# Editing a nanobody against a BPL/LPL catalytic domain protein

The starting design is a 116-residue nanobody (VHH) modelled against a BPL/LPL catalytic domain-containing protein from unclassified Elusimicrobiota. Its three binding loops, the CDRs, sit across two helical stretches of the target and the loops beside them. All structures and binding outcomes here are computed predictions, and none comes from an experiment.

Target sequence, possibly one domain of the full protein: MKLMKKALIIETPLLDVYGQMAADEALCDALPAPYLVRFYNWKEPGITFGYSQRRAAVGEAISAAGCPIKAVTRRPTGGGIVFHETDLTFCFIFPSPGAYFEPGKTYNRLHRAITAEYSRLGISFELLNEKTRDYAVNDPAMNCFKKPVSMDILYNGKKVLGGALRKFGGRMLYQASFQAPDARTNPGPHKNAVIKALGGEFGLEWETAGMPEATLEKAAALAGTKYRAREWNERI

Starting nanobody: QLQLVESGGGLVQAGGSMRLSCAASGTIDNYAMGWHRQAPGKQRELVAKIFGILTDYDDSVKGRFTISRDNTKNTVYLQMNSLKVEDTAVYYCAAQPPLAIEPAYWGQGTQVTVSS

Predicted starting complex, target first:
């Protein structure tokens, strides 16, 4: 007899970019269940950028885009700049596979599950198999972080979902931005599809729960001491 | 328990246009909605799907048919342009709940006949 694993859908308040990144880290530090998903909106528009991006280059890209958004923070996960205006953002925290862990295979597993669920609903998504150019992989300046193979999800040739994965001890943190045109204004269908995809792939039984008050307190502190701080955001 | 009622079918000349409507008895916001058709002597086939604002079409109708929805009216539409004789079929509205592996609710269908 196979038992379904308990998993949480975590409800959170509206927070700014610093608070939401801190909340994801605080959950990784004091996990209330082995599996959880957290969908979140933003108190105000914000920008997040990847762990391995240089802050100065991010600043130039933001300036070139003519974007008036002032709240900018480095994510704990990798990837590129995300403008959080109309996207649906979520995280999924789950146990690390242990000795057989392969980051690219894990990333691909998550995105295949999501793509398969949309296919079951009659919507054709495509997985983009982008390869990192060899010189970027061999660049000595980029030796602090291994990049997984990017398996962005496309809809009619346009990126609809991108994510990033990071290991925190025995846990994996997956952070994602879903950018369908109705992702922010009508998120329910997309939340349900993601929940179904992850639940099916990992054998999960979902329960809705609030963010623990102690975790919210830790997130508030972490937002101030880390995600707002120059030493985190300008670490490179 | 969701009920679906199609309307708008009938007789049309080849090259013409027709709009089908599907009125749902309740909220369809979280459902994948679709149009299927069954031609005489053939199996029912998917024509178009809509989930949220995302759409997908069978290749035979792409560019000619447009599926849309109005969640405030609990209604799904199929705009059919440049109709061909081979589009002749009974057209069914279908609703697939978020947790279902396939459509769970079907209308009784509306006949579309395209004459040459």
């Amino acid at each position: 007899m196979k038992l379904m694993k308990k998993a949480l859908i975590i409800e959170t308040p509206l927070l700014d970019v610093y608070g939401q990144m801190a909340a994801d880290e605080a959950l990784c530090d004091a996990l209330p269940a082995p599996y959880l998903v957290r969908f979140y909106n933003w108190k105000e528009p914000g920008i997040t950028f990847g762990y391995s991006q240089r802050r100065a280059a991010v600043g130039e890209a933001i300036s070139a885009a003519g974007c008036p958004i002032k709240a900018v923070t480095r994510r704990p996960t990798g990837g590129g700049i995300v403008f959080h205006e109309t996207d649906l953002t979520f995280c999924f925290i789950f146990p690390s596979p242990g000795a057989y862990f392969e980051p690219g295979k894990t990333y691909n597993r998550l995105h295949r599950a999501i793509t398969a669920e949309y296919s079951r609903l009659g919507i054709s998504f495509e997985l983009l198999n982008e390869k990192t150019r060899d010189y970027a992989v061999n660049d000595p300046a980029m030796n602090c972080f291994k990049k997984p193979v990017s398996m962005d999800i496309l809809y009619n040739g346009k990126k609809v979902l991108g994510g990033a994965l990071r290991k925190f001890g025995g846990r994996m943190l997956y952070q994602a931005s879903f950018q369908a045109p109705d992702a922010r204004t009508n998120p329910g269908p997309h939340k349900n599809a993601v929940i179904k995809a992850l639940g099916g792939e990992f054998g999960l039984e979902w329960e809705t729960a609030g963010m623990p008050e102690a975790t919210l307190e830790k997130a508030a502190a972490l937002a101030g001491t880390k995600y707002r701080a120059r030493e985190w955001n300008e670490r490179i | 328990q969701l009920q679906l009622v199609e309307s708008g079918g009938g007789l049309v000349q080849a090259g013409g246009s027709m709009r089908l409507s599907c009125a749902a008895s309740g909220t369809i916001d979280n459902y994948a909605m679709g149009w299927h058709r069954q031609a005489p002597g053939k199996q029912r086939e998917l024509v178009a799907k809509i989930f949220g604002i995302l759409t997908d079409y069978d290749d035979s109708v792409k560019g000619r048919f447009t599926i849309s929805r109005d969640n405030t009216k609990n209604t799904v539409y199929l705009q059919m342009n440049s109709l061909k004789v081979e589009d002749t079929a009974v057209y069914y509205c279908a609703a697939q709940p978020p947790l279902a592996i396939e459509p769970a609710y079907w209308g009784q269908g509306t006949q579309v006949t395209v004459s040459s």

Residues are numbered sequentially along each chain, not by an antibody scheme. In CDR2, Phe51 and Leu54 lie on a largely hydrophobic patch around target Tyr118 and Ile123. Nearby, the backbones of binder Ile53 and Thr55 hydrogen-bond to target Asp182 and Tyr155, respectively. CDR1 places Ala32 against target Leu121, while CDR3 makes hydrogen bonds with target Arg120 and Lys196. Each mutant is compared with the parent sequence, meaning the best design up to that point.

1. P98G, in CDR3, scores far below the parent sequence. Pro98 rests against target Asn192 and hydrogen-bonds through its backbone to target Arg120, whereas the glycine mutant cannot be placed on the target with confidence. Proline restricts a backbone and glycine frees it, so the edit may cost the loop a shape it needs.

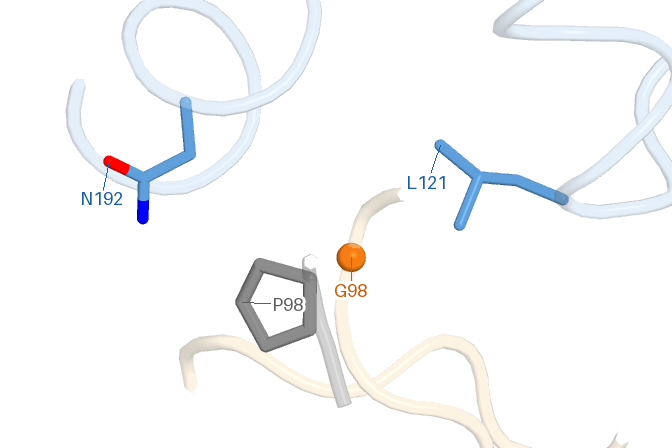
P98G laid onto the earlier design's pose near target Leu121 and Asn192, with the old side chain gray, the new residue orange and the target's residues blue. Throughout, dashed lines are the polar contacts of just the one model drawn; the text follows the consensus of the predictions, so the two can differ.

2. With D56N, in CDR2, the nanobody is predicted to bind much more tightly. Asp56 touches target Ile123 and hydrogen-bonds to both the side chain and backbone of target Ser124. Asn56 keeps the side-chain bond and exchanges the other contacts for a bond to the backbone of target Gly122. An amide can donate a hydrogen bond to a backbone carbonyl, which a charged aspartate cannot, and that may suit this target loop. D56N is carried forward.

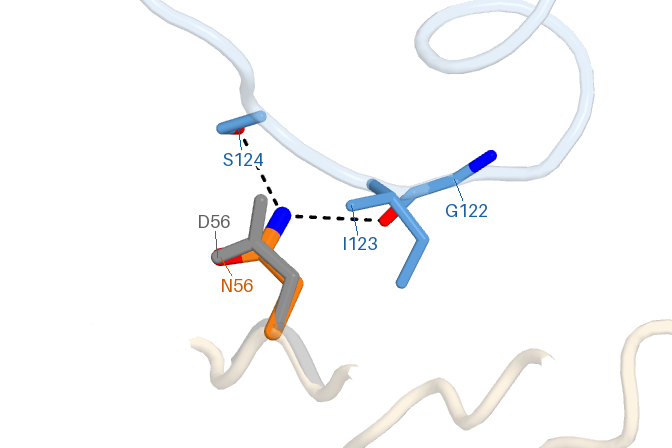
D56N beside target Gly122, Ile123 and Ser124.

3. A32M, in CDR1, scores far below the parent sequence. The methyl group of Ala32 sits directly against Leu121 on a target helix, and with methionine there is no reliable model of the complex. A likely reading is that the longer side chain has no room, even though its hydrophobic character suits a leucine neighbor.

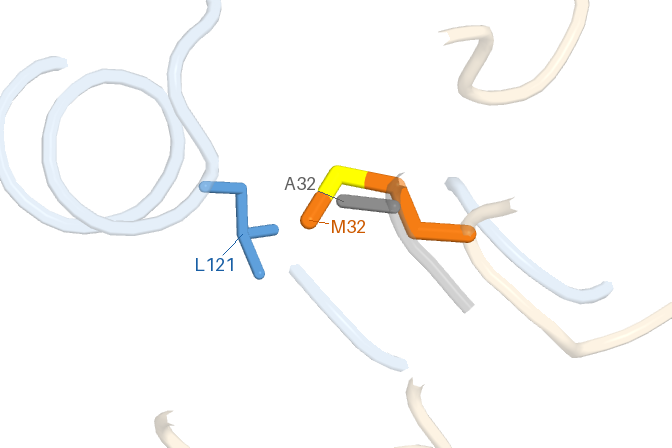
A32M next to target Leu121.

4. The CDR1 edit N30D leaves predicted binding about the same. In the parent sequence, Asn30 hydrogen-bonds to target Asn192, while the similarly sized Asp30 only grazes target Gly188, Pro189 and Asn192. That bond apparently adds little, perhaps because water can take its place. The edit is not kept.

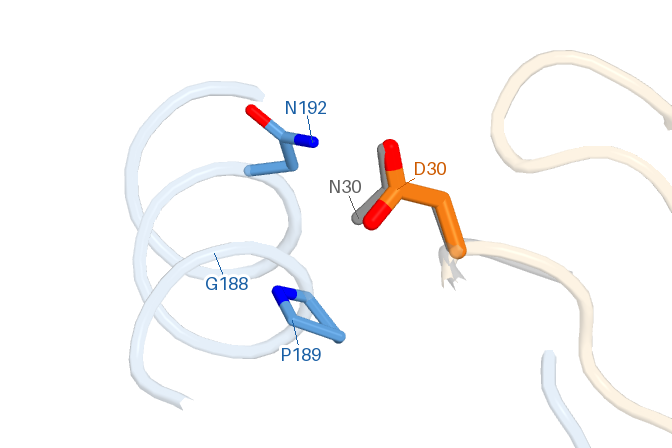
N30D with target Gly188, Pro189 and Asn192.

5. F51I, in CDR2, is predicted to bind far more weakly. The ring of Phe51 bridges both helical stretches, touching target Tyr118, Leu121, Pro189 and Ala193 as well as Ile123 in the adjoining loop. The isoleucine mutant has no convincing bound arrangement. Isoleucine is also hydrophobic, but its shorter, branched shape probably cannot cover the same surface.

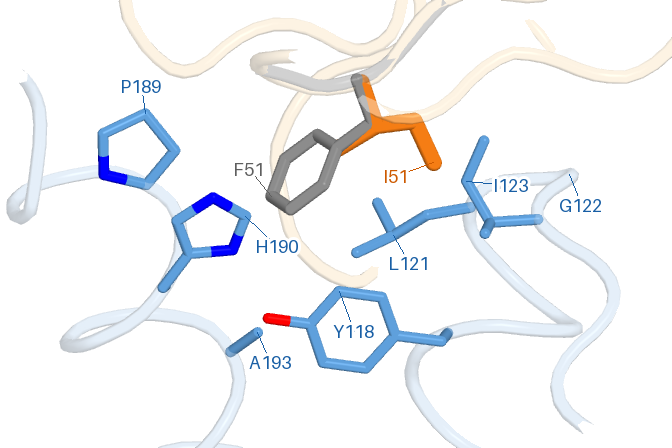
F51I laid onto the earlier design's pose, among target Tyr118, Leu121, Gly122, Ile123, Pro189, His190 and Ala193.

6. P98W puts a large aromatic ring in CDR3 and scores far below the parent sequence. In this parent, Pro98 only brushes target Glu117 and Leu121, yet replacing it leaves the nanobody's position uncertain. Such light contacts do not explain the loss. Since both glycine and tryptophan fare badly, proline's contribution may lie in shaping the loop.

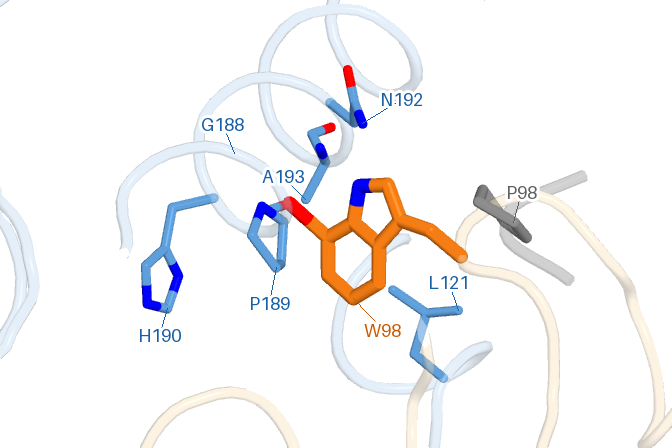
P98W with target Leu121, Gly188, Pro189, His190, Asn192 and Ala193.

7. T55A in CDR2 and L99T in CDR3 together score above the parent sequence. Ala55 retains the hydrogen bond to target Tyr155, which comes from the binder's backbone and needs no threonine side chain. Leu99 lies against target Lys196, whereas Thr99 only skims target Arg120. Elsewhere, binder Lys49 gains contact with target Leu121, and binder Asn56 loses its bond to target Gly122. These shifts do not clearly explain the gain, and neither edit can be credited alone. Both are carried forward.

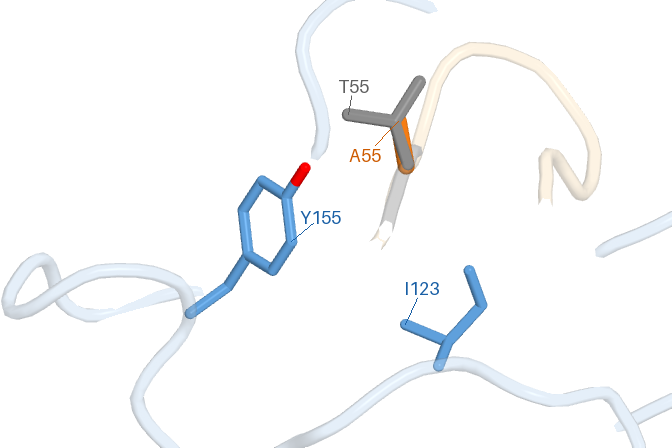
T55A near target Ile123 and Tyr155.

8. F51V is predicted to bind more weakly. Valine still reaches target Leu121 and Ile123 but gives up the ring's contacts with Tyr118, Pro189 and Ala193. Binder Lys49 and Asn56 gain bonds to the target backbone at Leu121 and Gly122, respectively, and Asn56 also meets target Ile123, while binder Gln96 loses its bond to target Arg120. As with isoleucine, the smaller side chain seems to leave too much of the patch uncovered.

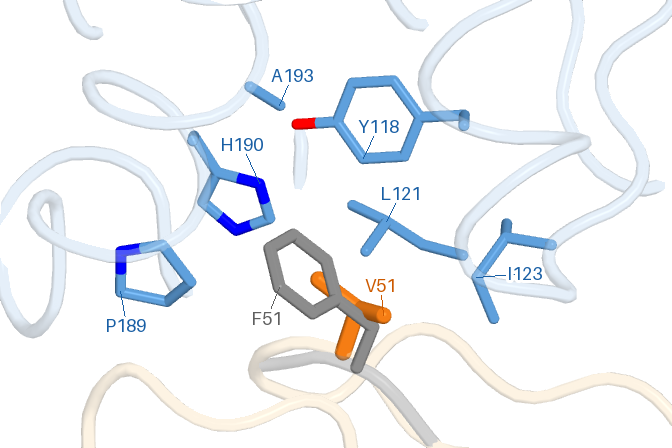
F51V among target Tyr118, Leu121, Ile123, Pro189, His190 and Ala193.

9. The N56Y mutant scores below the parent sequence. Asn56 hydrogen-bonds to target Ser124, while tyrosine makes only glancing contact with the target loop from Gly122 to Ser124. Its hydroxyl probably lies too far out to replace the amide. Of the residues tried here, the short, neutral, polar one appears to fit best.

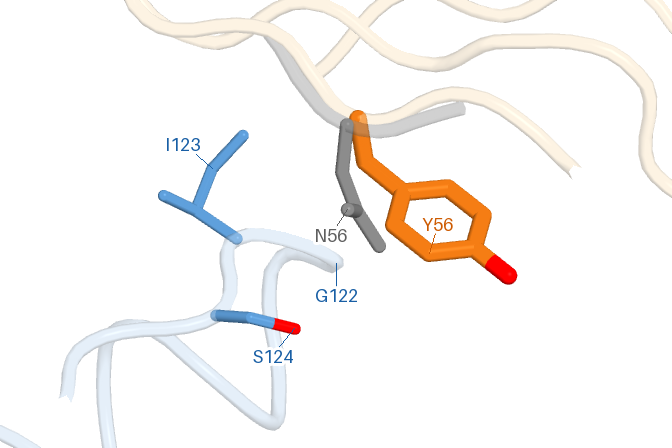
N56Y alongside target Gly122, Ile123 and Ser124.

10. Pairing Q96W with A100E in CDR3 makes predicted binding much weaker. In the parent sequence, Gln96 bonds to the backbone of target Arg120, and the backbone of Ala100 bonds to the same arginine. The mutant yields no trustworthy complex. Glutamate might be expected to attract arginine, but added bulk or the loss of the glutamine amide may outweigh that. The two edits' effects cannot be separated.

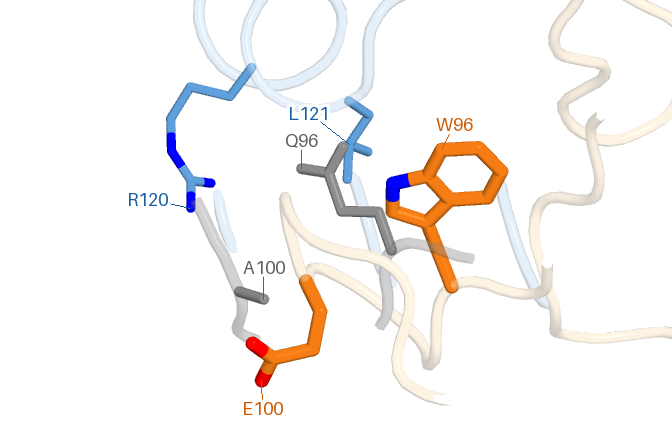
Q96W and A100E with target Arg120 and Leu121.

11. A32Q scores far below the parent sequence. Alanine's contact with target Leu121 gives way to a model with no dependable binding position. Glutamine is polar where methionine is hydrophobic, yet both fare badly, which points to their shared length as the likely problem.

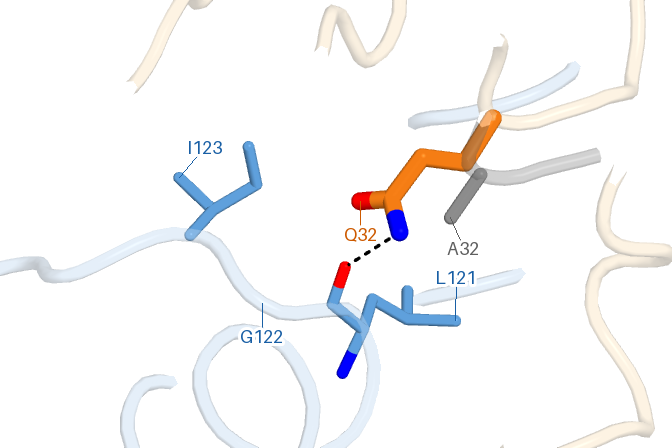
A32Q near target Leu121, Gly122 and Ile123.

12. The mutant combining K49A in CDR2 with Q96Y in CDR3 is predicted to bind far more weakly. Lys49 lies along target Leu121 and Gly122, and Gln96 bonds to the backbone of target Arg120. With both replaced, the complex is too uncertain to read contacts from. An aromatic residue at position 96 again accompanies a large loss, but removing the lysine could equally be responsible.

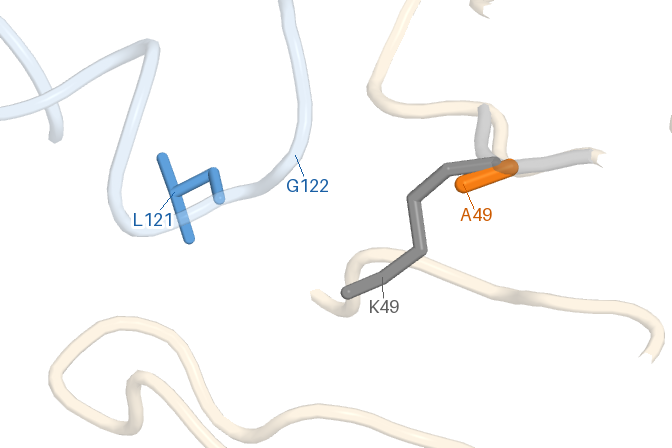
K49A laid onto the earlier design's pose, beside target Leu121 and Gly122.

13. With A32L, the design scores far below the parent sequence. Two leucines often pack well together, but replacing the alanine that touches target Leu121 leaves no credible bound model. Methionine, glutamine and leucine all suggest that CDR1 comes too close to this helix to admit a large side chain.

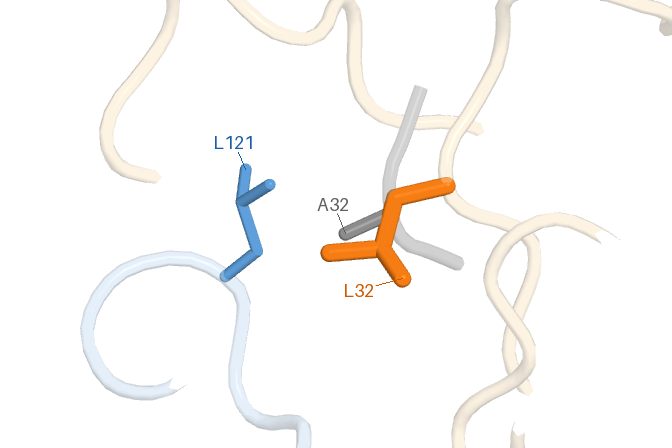
A32L against target Leu121.

14. A55W, in CDR2, is predicted to bind much more weakly. Tryptophan preserves the backbone hydrogen bond to Tyr155 on a target strand and adds contact with target Asn156, so the contacts do not account for the drop. One possibility is that the bulky ring strains the fit of CDR2.

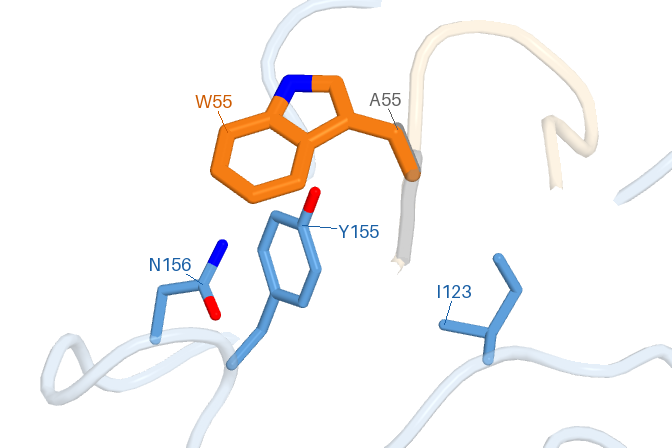
A55W with target Ile123, Tyr155 and Asn156.

15. I53A, also in CDR2, scores above the parent sequence. Like isoleucine, alanine sits against target Pro181 and Asp182 and bonds to Asp182 through its backbone. Binder Phe51 now also reaches target His190, while binder Lys49 loses contact with target Leu121. Less hydrophobic bulk beside a charged loop may let CDR2 settle more comfortably. I53A is carried forward.

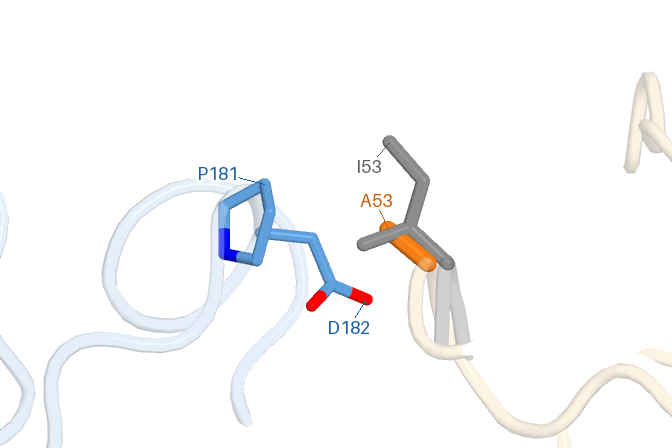
I53A beside target Pro181 and Asp182.

16. For N30W, in CDR1, predicted binding is weaker. Asn30 has only faint contact with target Gly188, Pro189 and Asn192 in this parent, and tryptophan lies more fully against them. Binder Lys49 also regains target Leu121. The added contacts do not explain the result, though fitting so large a ring may carry a cost of its own.

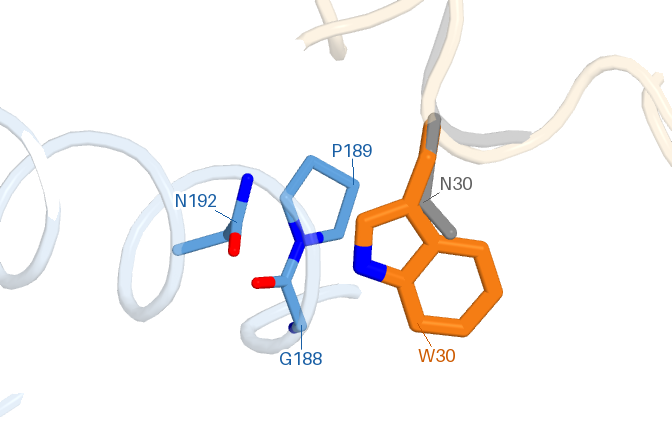
N30W next to target Gly188, Pro189 and Asn192.

17. D29A, in CDR1, scores about level with the parent sequence. Aspartate and alanine alike scarcely reach target Pro189, so this position seems to lie at the rim of the interface, where its negative charge matters little. The parent sequence stays as it is.

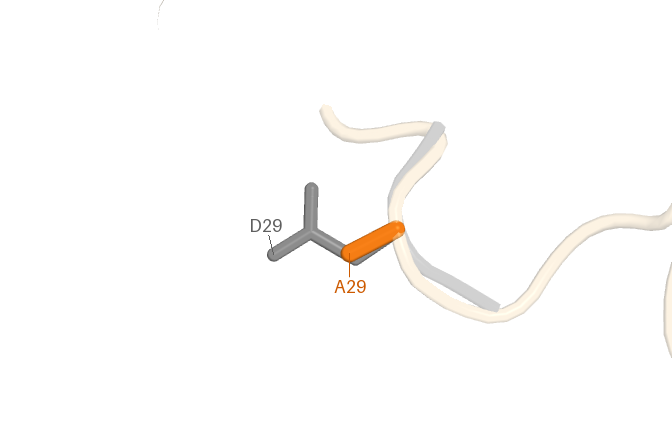
D29A, with no target residue close enough to be drawn.

The best design overall is mutant 15, which carries I53A, T55A, D56N and L99T. It scores far above the starting design, and its interface is predicted with confidence.

Its sequence: QLQLVESGGGLVQAGGSMRLSCAASGTIDNYAMGWHRQAPGKQRELVAKIFGALANYDDSVKGRFTISRDNTKNTVYLQMNSLKVEDTAVYYCAAQPPTAIEPAYWGQGTQVTVSS

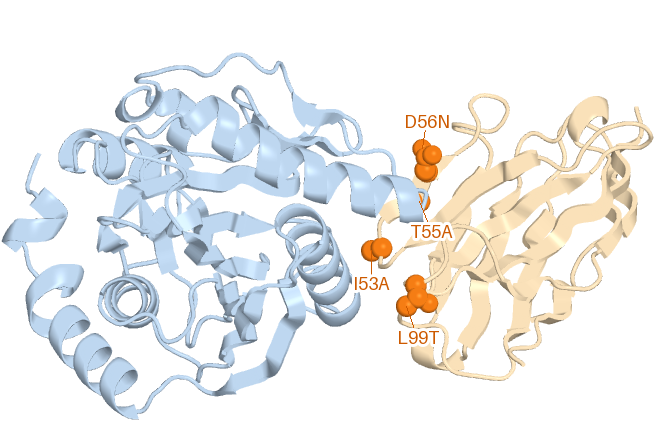
The whole final complex, with the target pale blue, the binder pale orange and the side chains that differ from the start as orange spheres.

The predictions favor a binder that covers this target's hydrophobic patch with CDR2. Phenylalanine at position 51 spans target Tyr118, Leu121, Ile123, Pro189, His190 and Ala193, and neither smaller branched replacement matches it. Binder Leu54 lies on the adjoining surface, including target Phe125 and Tyr155, although no mutant tests it. Around this core, compact side chains are favored: asparagine at 56 to hydrogen-bond with target Ser124, and alanine at 53, where the backbone bonds to target Asp182. Alanine also serves at 55, with its backbone bond to target Tyr155, though its gain is seen only together with L99T.

In the other loops, the predictions favor alanine at 32 against target Leu121, and proline at 98 within a CDR3 that holds target Arg120. Binder Lys49, Gln96 and Ala100 are sensible to keep, with the caveat that they are changed only in pairs. Positions 29 and 30 tolerate the modest edits tried. The things to avoid are shrinking Phe51, replacing Pro98, and adding bulk at binder positions 30, 32, 55 or 56, even where a larger side chain touches more of the target.